Client: The target is the Stage 0 sporulation protein A homolog from Heliobacterium, possibly just one domain: MGTSSDKKSENGKTIIQTDNSSVTVLLVEDNLMNQKLMKILLNKLGYKVDCVNNGLESLTAVTEHQYSLILMDIQMPIMDGLEATRNIRKNEHQYVKNTPIIAVSANRMDEYRDRCFAAGMNDYISKPIEIDELKTKLNYFLSKNCA

The starting antibody Fv is: VH: EVQLVESGGGLIQPGGSLRLSCVVSGFSLDLYHVSWIRQAPGKGLEWVSVILGYEYAKYADSVKGRFTISRDSSQNTLYLQMNSLRAEDTAVYYCARHDASEGAWGQGTLVTVSS VL: DIQMTQSPSPLSASVGDRVTITCQASQDIGDYLNWYQQKPGKAPKLLIHDAHYLAAGVPSRFSGSGSGTDFTFTISSLQPEDIATYYCQQGLDIKWTFGGGTKVEIK

A model of the two together, with the target as the first chain:
């Protein structure tokens, strides 16, 4: 039984549907400093964050918890983000299969971005992360994954 | 059930314009990639365009600068604005969903570019 | 761009025959190869995804094999309703490319 302050805020144009405290993002990142940076950014935006260290751990995490969105680093040991994404898209559960996945990577080449999309990623953010871009893309995909 | 329905095809003179629509149901255009694919009469399949992520679009070289893909998320509709049409653009235009296992396609809409 | 070379084209066979179509990619595409069936006047229908997995509702007489650059599509016993053109398609890249197609006809 959840309490929602958004139900109290029913003024049309002034209602902000940004109660991000009910939204948990899975961050898949093998570098601890990058985890810390991204967690700080996401916490500032009001999101809860679970972190895992590689693509294989992400496959376990999505079967144990329902995440609203996944931020997926690409180059990781054990299982990279492309392989992890392809496996998530093959999951039998629709809510796992349909979870928005945004790639995060230092690589800006078009061919690399295209491979991320081909693997089933929904969008791509290049490092260094710009908070306005991150906020815009999170809001876009989180508003679509509310069902 | 997943469905894609194309419309907006017709007969047009070279240099003209048409806008194709692809209305989808059973899934969100914001969560699945959908491409435009075309097939000239008696010919094979040719990828045309896809819109990706928030606002990233890609095009086949043969249509760059003439075609513009766009999406209206509120109507779950994908568009292909085709300008400066040429005879070689004559084809059945399909929309097709990118996914691992289902492979959903629409039934296509015919565009004929002829004097 | 990843080039897909498909053979034979065309192909004539009798009902009951084993039909084999091959597809070669210009680079390693792993298992990311799909097979489609297209009947005249209809949209392509996915038969095989990821080289060898049957799409839902597809009869077991259809199969696919291969990985990397060389792929094979097989109809174990050709039926009259299998008269169609068959296409391979690579899905490694977001820009899909297709083989030239194989039109299968009854002798």
């Amino acid at each position: 039984m959840g309490t929602s302050s958004d139900k109290k805020s029913e003024n049309g144009k002034t209602i902000i549907q940004t109660d991000n405290s009910s939204v948990t993002v899975l961050l898949v990142e093998d570098n601890l400093m990058n985890q810390k940076l991204m967690k700080i950014l996401l916490n500032k935006l009001g999101y809860k964050v679970d972190c895992v260290n590689n693509g294989l751990e992400s496959l376990t995490a999505v079967t144990e918890h329902q995440y609203s969105l996944i931020l997926m680093d690409i180059q990781m040991p054990i299982m990279d983000g492309l392989e992890a994404t392809r496996n998530i898209r093959k999951n039998e559960h629709q809510y796992v299969k349909n979870t928005p996945i945004i790639a995060v990577s230092a690589n800006r080449m078009d061919e690399y971005r295209d491979r991320c999309f081909a693997a089933g990623m929904n969008d791509y953010i290049s490092k260094p992360i710009e908070i306005d871009e991150l906020k815009t893309k999170l809001n876009y995909f989180l508003s679509k994954n509310c069902a | 059930e997943v469905q894609l329905v194309e419309s907006g095809g017709g007969l047009i003179q070279p240099g003209g314009s048409l806008r194709l629509s692809c209305v989808v149901s059973g899934f969100s255009l914001d969560l699945y990639h959908v491409s435009w694919i075309r097939q000239a009469p008696g010919k094979g399949l040719e990828w045309v365009s896809v819109i990706l992520g928030y606002e990233y679009a890609k095009y086949a070289d043969s249509v760059k600068g003439r075609f513009t893909i766009s999406r209206d998320s509120s109507q779950n509709t994908l568009y292909l604005q085709m300008n400066s049409l040429r005879a070689e653009d004559t084809a059945v235009y399909y929309c097709a969903r990118h996914d691992a296992s289902e492979g959903a396609w629409g039934q296509g809409t015919l565009v004929t570019v002829s004097s | 761009d990843i080039q897909m070379t498909q053979s034979p084209s065309p192909l004539s066979a009798s009902v009951g025959d084993r039909v084999t179509i091959t597809c070669q990619a210009s680079q390693d595409i792993g298992d990311y190869l799909n097979w489609y069936q297209q009947k005249p006047g209809k949209a392509p229908k996915l038969l095989i995804h990821d080289a060898h997995y049957l799409a839902a509702g597809v009869p077991s007489r259809f199969s696919g094999s291969g990985s990397g650059t060389d792929f094979t599509f097989t109809i174990s016993s050709l039926q009259p309703e299998d008269i169609a053109t068959y296409y391979c398609q690579q899905g490694l890249d977001i820009k899909w490319t297709f083989g030239g197609g194989t039109k299968v006809e009854i002798k």

Consultant: Every structure and binding effect here is a model prediction, not an experimental finding.

Client: I number each chain sequentially, and residues without VH or VL are the target's. The first trial combines VL Tyr32His, Gly91Asn and Leu92Asp. The tyrosine rests on Arg86, the glycine grazes Arg86 and Ala118, and the leucine lies against Arg115. How do you rate it?

Consultant: Beneficial, the predictions say, so it becomes the incumbent. VL His32 and the backbone of VL Asn91 both hydrogen-bond to Arg86, while VL Asp92 only brushes Arg115. Polar partners probably suit this arginine-rich patch, though no single change can take the credit.

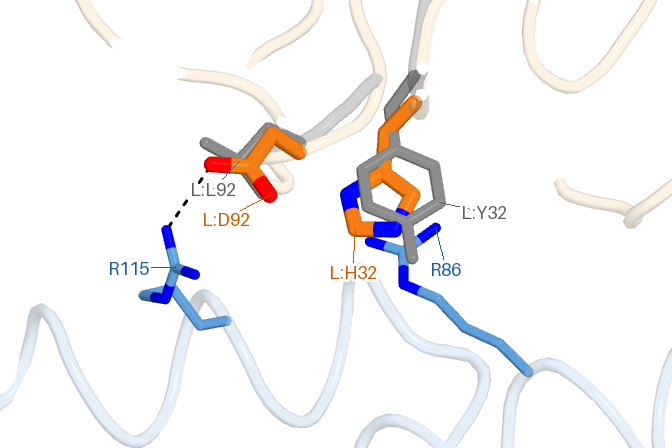
VL Leu92Asp and Tyr32His near Arg86 and Arg115, with old side chains gray, new ones orange and target residues blue. In every panel, a dashed line is a polar contact in that particular model; the text counts only contacts that most of the models share.

Client: VH His33 sits against Phe117 and Asn122. Would VH His33Gln bind less well than the incumbent?

Consultant: No, about as well in the model, and the incumbent stays. Glutamine trades that packing for a hydrogen bond to the Met121 backbone, apparently an even exchange.

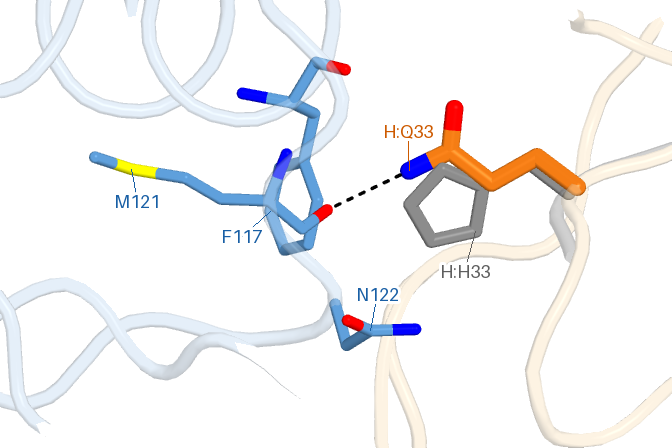
VH His33Gln with Phe117, Met121 and Asn122.

Client: VH Tyr56 hydrogen-bonds to Arg113 and Asp114 and leans on Arg113 and Phe117, while VL Asp93 sits near the like-charged Asp114. Is binding worse or better with VH Tyr56His plus VL Asp93Gln?

Consultant: Neither, by prediction, so both are dropped. The histidine finds no steady contact, while the glutamine removes the repulsion. A loss and a gain may cancel.

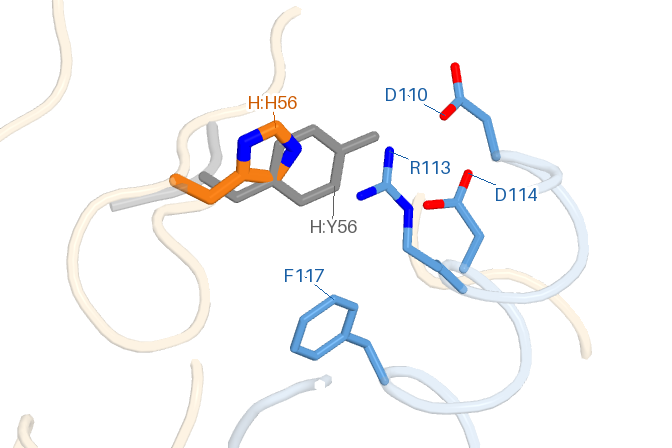
VH Tyr56His with Asp110, Arg113, Asp114 and Phe117.

Client: VH Lys58 packs against Asp114 and forms a salt bridge with it. Does VH Lys58His strengthen the hold?

Consultant: No, predicted binding weakens, and lysine stays. Histidine keeps only a hydrogen bond to Asp114. VH His33 and Gly53 also lose Asn122, so the ring may unsettle neighboring contacts.

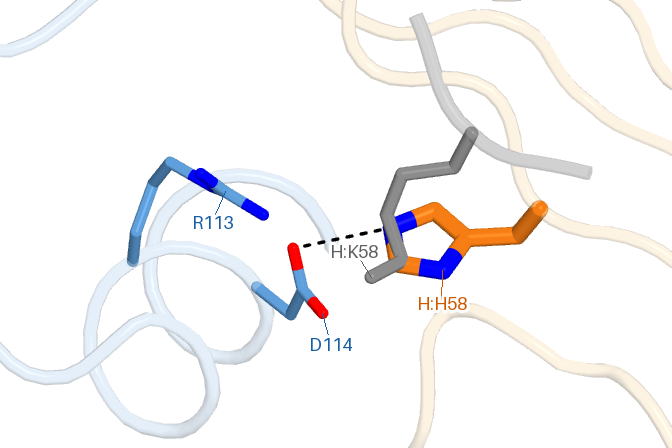
VH Lys58His with Arg113 and Asp114.

Client: Up, down or flat if VH Lys58Asn replaces that same salt-bridging lysine?

Consultant: Flat, as computed, and not kept. Asparagine also hydrogen-bonds to Asp114, but the Asn122 contacts survive. Lost charge alone therefore seems not to explain histidine's setback.

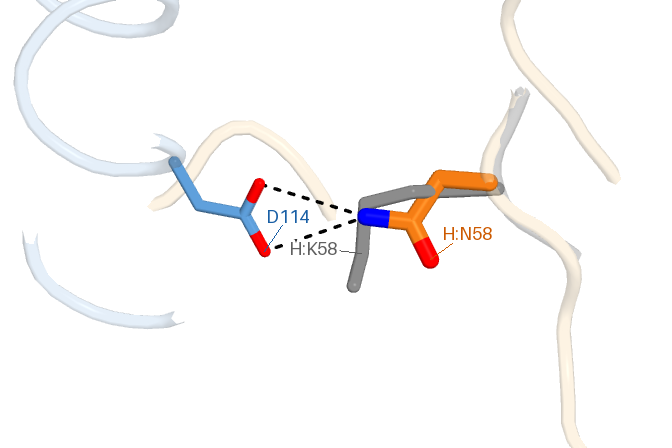
VH Lys58Asn with Asp114.

Client: VL Ile94 nestles against Asp114, Phe117 and Ala118. Rate VL Ile94Thr.

Consultant: Most likely harmful in the model, so isoleucine stays. Threonine reaches Phe117 and Ala118 but loses Asp114. A smaller, more polar side chain probably fits this largely nonpolar spot poorly.

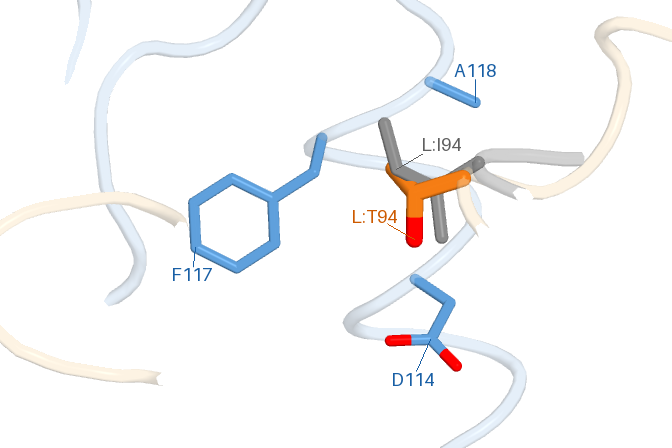
VL Ile94Thr with Asp114, Phe117 and Ala118.

Client: VH Ala100 touches Arg89. Would VH Ala100Val bind less well?

Consultant: No, it is expected to bind about as well, and is not adopted. Valine also reaches Lys90, but extra nonpolar bulk seems to gain little beside these flexible, charged residues.

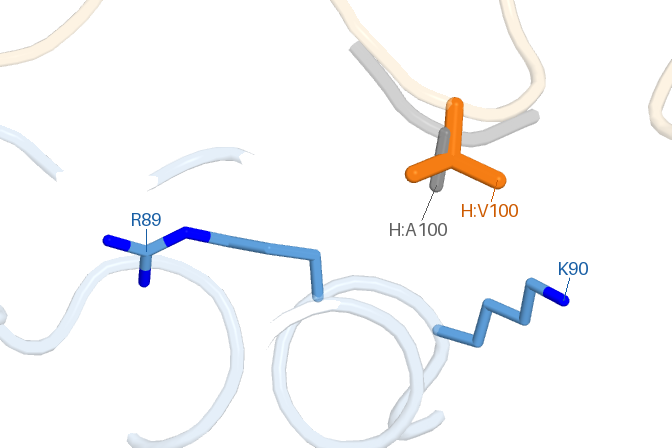
VH Ala100Val with Arg89 and Lys90.

Client: Next come VH His33Tyr, Gly53Leu and Tyr54Arg. The histidine contacts Phe117 and Asn122, and the glycine shares a backbone hydrogen bond with Asn122. The tyrosine makes a backbone hydrogen bond with Asp123 and lies on Thr136 and Tyr140. Worse or better?

Consultant: Most likely neither, by prediction, so the incumbent stands. VH Tyr33 keeps Phe117 and hydrogen-bonds to the Met121 and Asn122 backbone, and VH Leu53 meets Asp123. VH Arg54 forms a salt bridge with Asp123 but approaches positive Lys137, which may offset the gains.

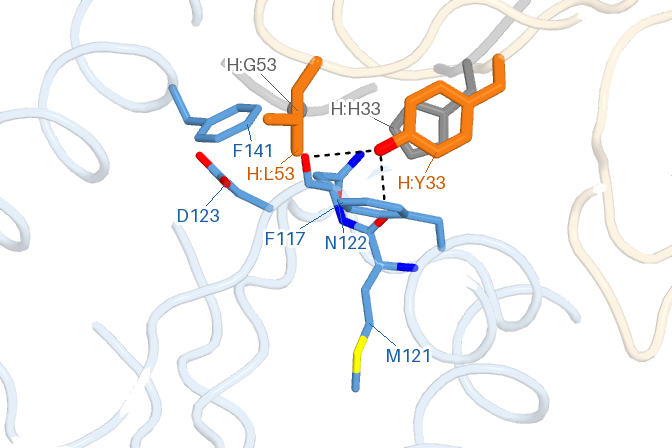
VH His33Tyr and Gly53Leu with Phe117, Met121, Asn122, Asp123 and Phe141.

Client: VH Leu52 rests on Phe117, and VH Lys58 pairs with Asp114. Do VH Leu52Ser and Lys58Arg together strengthen binding?

Consultant: Yes, predicted binding strengthens, and both enter the incumbent. Serine still touches Phe117, arginine keeps the salt bridge, and VL Ile94 gains a backbone hydrogen bond with Asp114. Arginine's broad charged tip may suit this acidic patch, but neither change is tested alone.

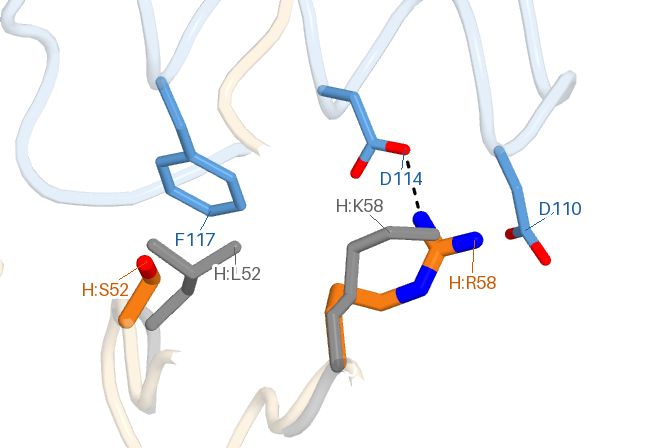
VH Lys58Arg and Leu52Ser with Asp110, Asp114 and Phe117.

Client: VH Asp30 hydrogen-bonds to Tyr140 and pairs with Lys144, VH Ala100 touches Arg89 and Lys90, and VL Asp92 now forms a salt bridge with Arg115. Up, down or flat after VH Asp30Gly, VH Ala100Gly and VL Asp92Arg?

Consultant: Down in the model, so all are discarded. The glycines make little contact, VL Arg92 faces the like-charged Arg115, and VL Asn91 loses its bond to Arg86. Any of these could contribute.

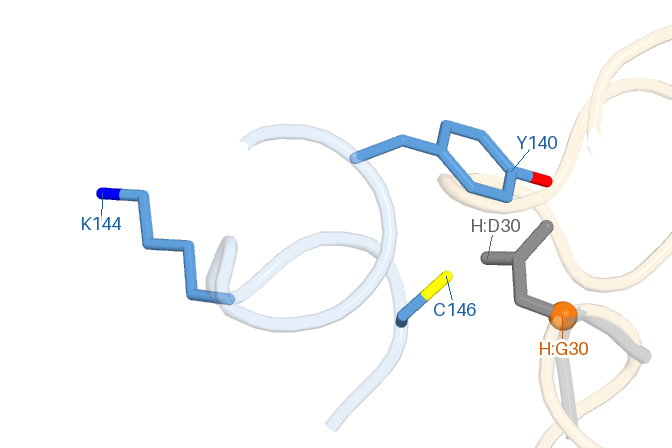
VH Asp30Gly with Tyr140, Lys144 and Cys146.

Client: VH Tyr54 still lies on Thr136 and Tyr140, its backbone bonded to Asp123. How does VH Tyr54Val rate?

Consultant: Beneficial, by prediction, and it joins the incumbent. Valine tucks among Phe117, Asp123, Tyr140 and Phe141, while the VH Gly53 backbone switches its hydrogen bond from Asn122 to Tyr140. A compact nonpolar group seems to enter an aromatic pocket that tyrosine misses.

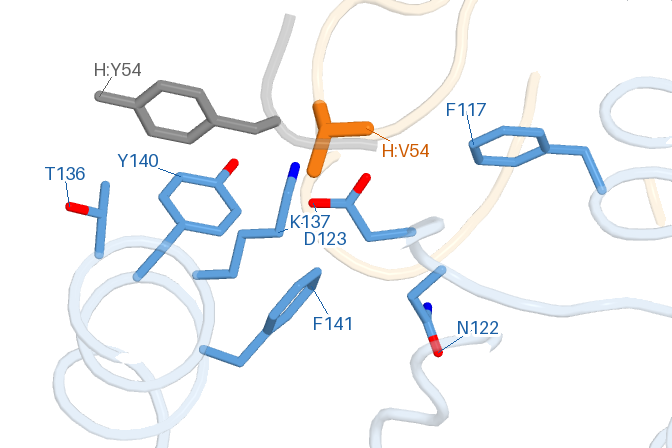
VH Tyr54Val with Phe117, Asn122, Asp123, Thr136, Lys137, Tyr140 and Phe141.

Client: VH Asp30 holds Tyr140 and Lys144, and VH Gly53 bonds to Tyr140. Would VH Asp30Gln with Gly53Ile bind less well?

Consultant: Yes, far less well as modelled, and the pair is rejected. Glutamine loses both partners. Isoleucine keeps the backbone bond and presses on Asn122 and Phe141. Lost contacts, crowding or both may be responsible.

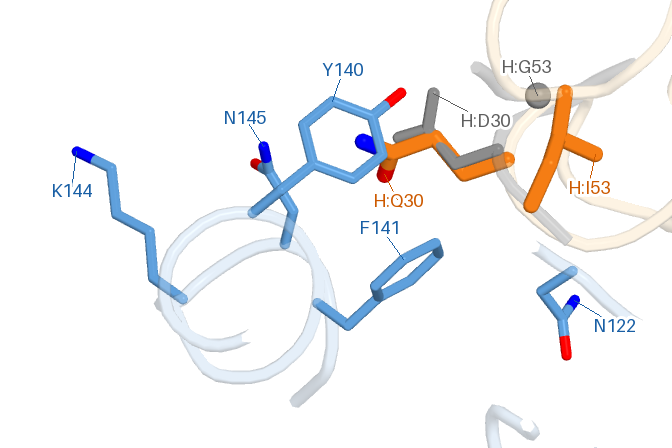
VH Asp30Gln and Gly53Ile with Asn122, Tyr140, Phe141, Lys144 and Asn145.

Client: VH Val54 sits among Phe117, Asp123, Tyr140 and Phe141. Worse or better with VH Val54Ile?

Consultant: Neither, the predictions suggest, so valine stays. Isoleucine meets the same residues, and the pocket appears to accept the extra carbon without rewarding it.

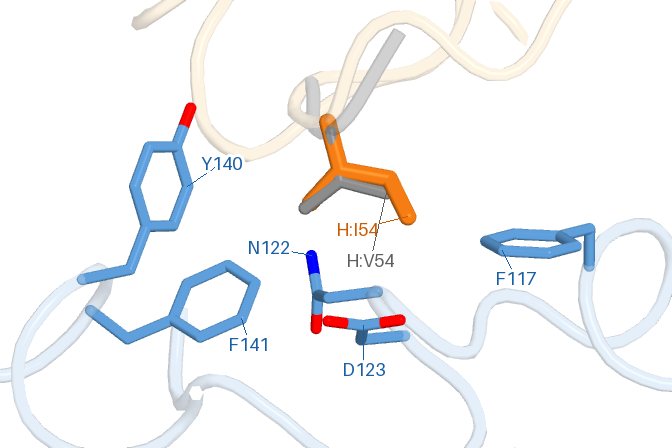
VH Val54Ile with Phe117, Asn122, Asp123, Tyr140 and Phe141.

Client: VL Asp92 pairs with Arg115, and VL Ile94 covers Asp114, Phe117 and Ala118. Do VL Asp92Tyr and Ile94Val strengthen the hold?

Consultant: No, computed binding stays roughly level, and neither is kept. Tyrosine packs against Arg115 and hydrogen-bonds to it, perhaps replacing the salt bridge. Valine loses Phe117, and VL His32 loses its bond to Arg86.

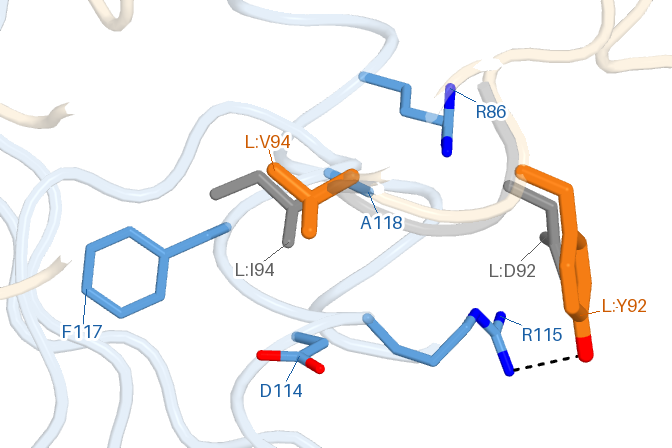
VL Ile94Val and Asp92Tyr with Arg86, Asp114, Arg115, Phe117 and Ala118.

Client: VH Gly53 bonds to Tyr140 through its backbone, and VL Asp50 forms a salt bridge with Lys90. Up, down or flat after VH Gly53Tyr and VL Asp50Tyr?

Consultant: Sharply down, by prediction, so the incumbent stays. The tyrosines merely lean on those partners, and VH Val54 loses Phe117, Tyr140 and Phe141. Bulk next door may pry the valine out, although leucine there was tolerated alongside VH Arg54. The lost salt bridge could matter too.

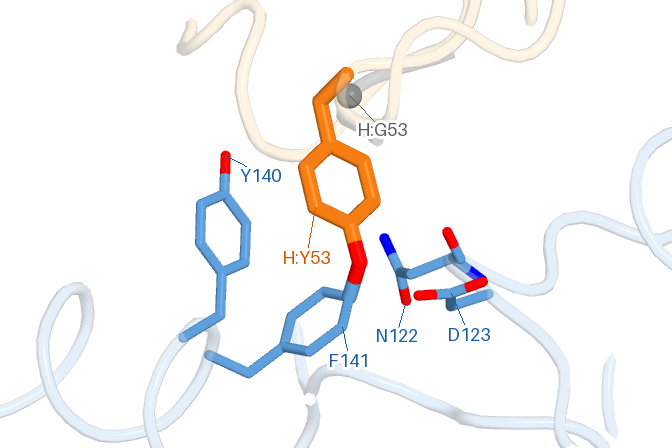
VH Gly53Tyr with Asn122, Asp123, Tyr140 and Phe141.

Client: Rate VH Asp30Tyr alone, replacing the hydrogen bond to Tyr140 and salt bridge to Lys144.

Consultant: Neutral in the model, and not adopted. The ring lies against both residues, so packing can apparently substitute for charge here.

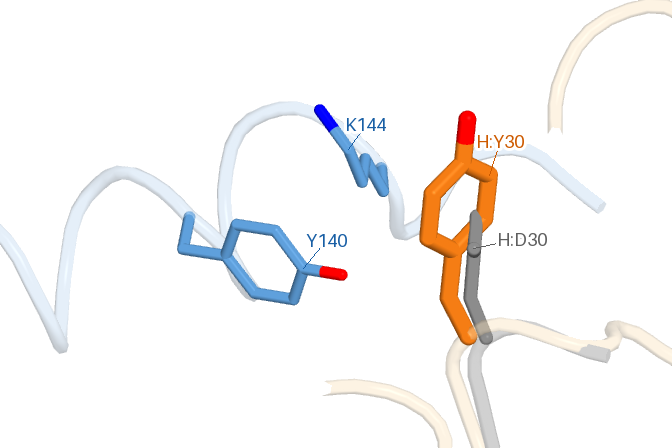
VH Asp30Tyr with Tyr140 and Lys144.

Client: VH Asp30 has those same partners, VH Tyr32 hydrogen-bonds to Asn98, and VH Ser52 touches Phe117. Would VH Asp30Trp, Tyr32Val and Ser52Tyr bind less well?

Consultant: Yes, predicted binding is much weaker. Tryptophan covers Tyr140 and Lys144, valine hardly reaches Asn98, and the new tyrosine touches Phe117 and bonds to Asp114. VH Gly53 loses Tyr140, and VH Val54 loses Phe117 and Asp123. Added bulk may displace that loop, but the culprit is not isolated.

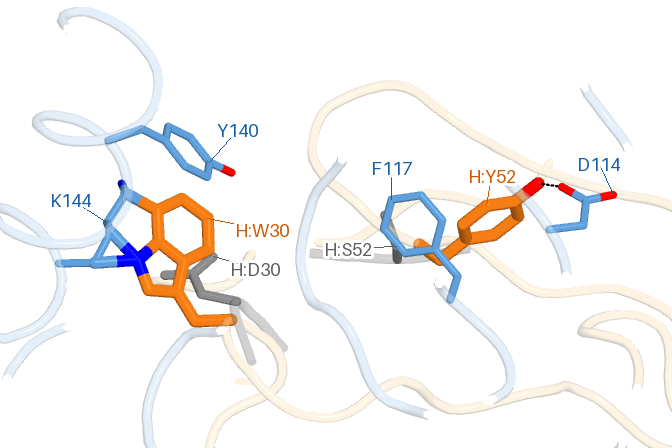
VH Asp30Trp and Ser52Tyr with Asp114, Phe117, Tyr140 and Lys144.

Client: Which design comes out best?

Consultant: The incumbent, carrying VH Leu52Ser, Tyr54Val and Lys58Arg with VL Tyr32His, Gly91Asn and Leu92Asp. It is predicted to bind far better than the start: VH: EVQLVESGGGLIQPGGSLRLSCVVSGFSLDLYHVSWIRQAPGKGLEWVSVISGVEYARYADSVKGRFTISRDSSQNTLYLQMNSLRAEDTAVYYCARHDASEGAWGQGTLVTVSS VL: DIQMTQSPSPLSASVGDRVTITCQASQDIGDHLNWYQQKPGKAPKLLIHDAHYLAAGVPSRFSGSGSGTDFTFTISSLQPEDIATYYCQQNDDIKWTFGGGTKVEIK

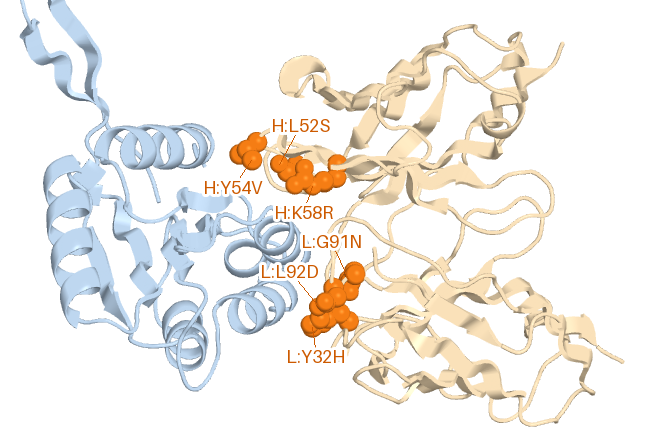
The final complex, with the target pale blue, the binder pale orange and changed side chains as orange spheres.

Client: What does this target want from a binder?

Consultant: The predictions favor a compact nonpolar residue, valine or isoleucine, at VH 54, against Phe117, Tyr140 and Phe141. Small residues at VH 52 and 53 seem to keep it seated, and isoleucine at VL 94 covers Phe117 and Ala118.

Around that core they favor complementary polar partners: VH Arg58 for Asp110 and Asp114, VL His32 and Asn91 for Arg86, VL Asp92 for Arg115, and VL Asp50 for Lys90. VH 30 can engage Tyr140 and Lys144 through aspartate or tyrosine.

They disfavor histidine at VH 58 and threonine at VL 94. Bulk beside VH Val54 and positive charge facing Arg115 also look worth avoiding, though that evidence comes only from combined changes.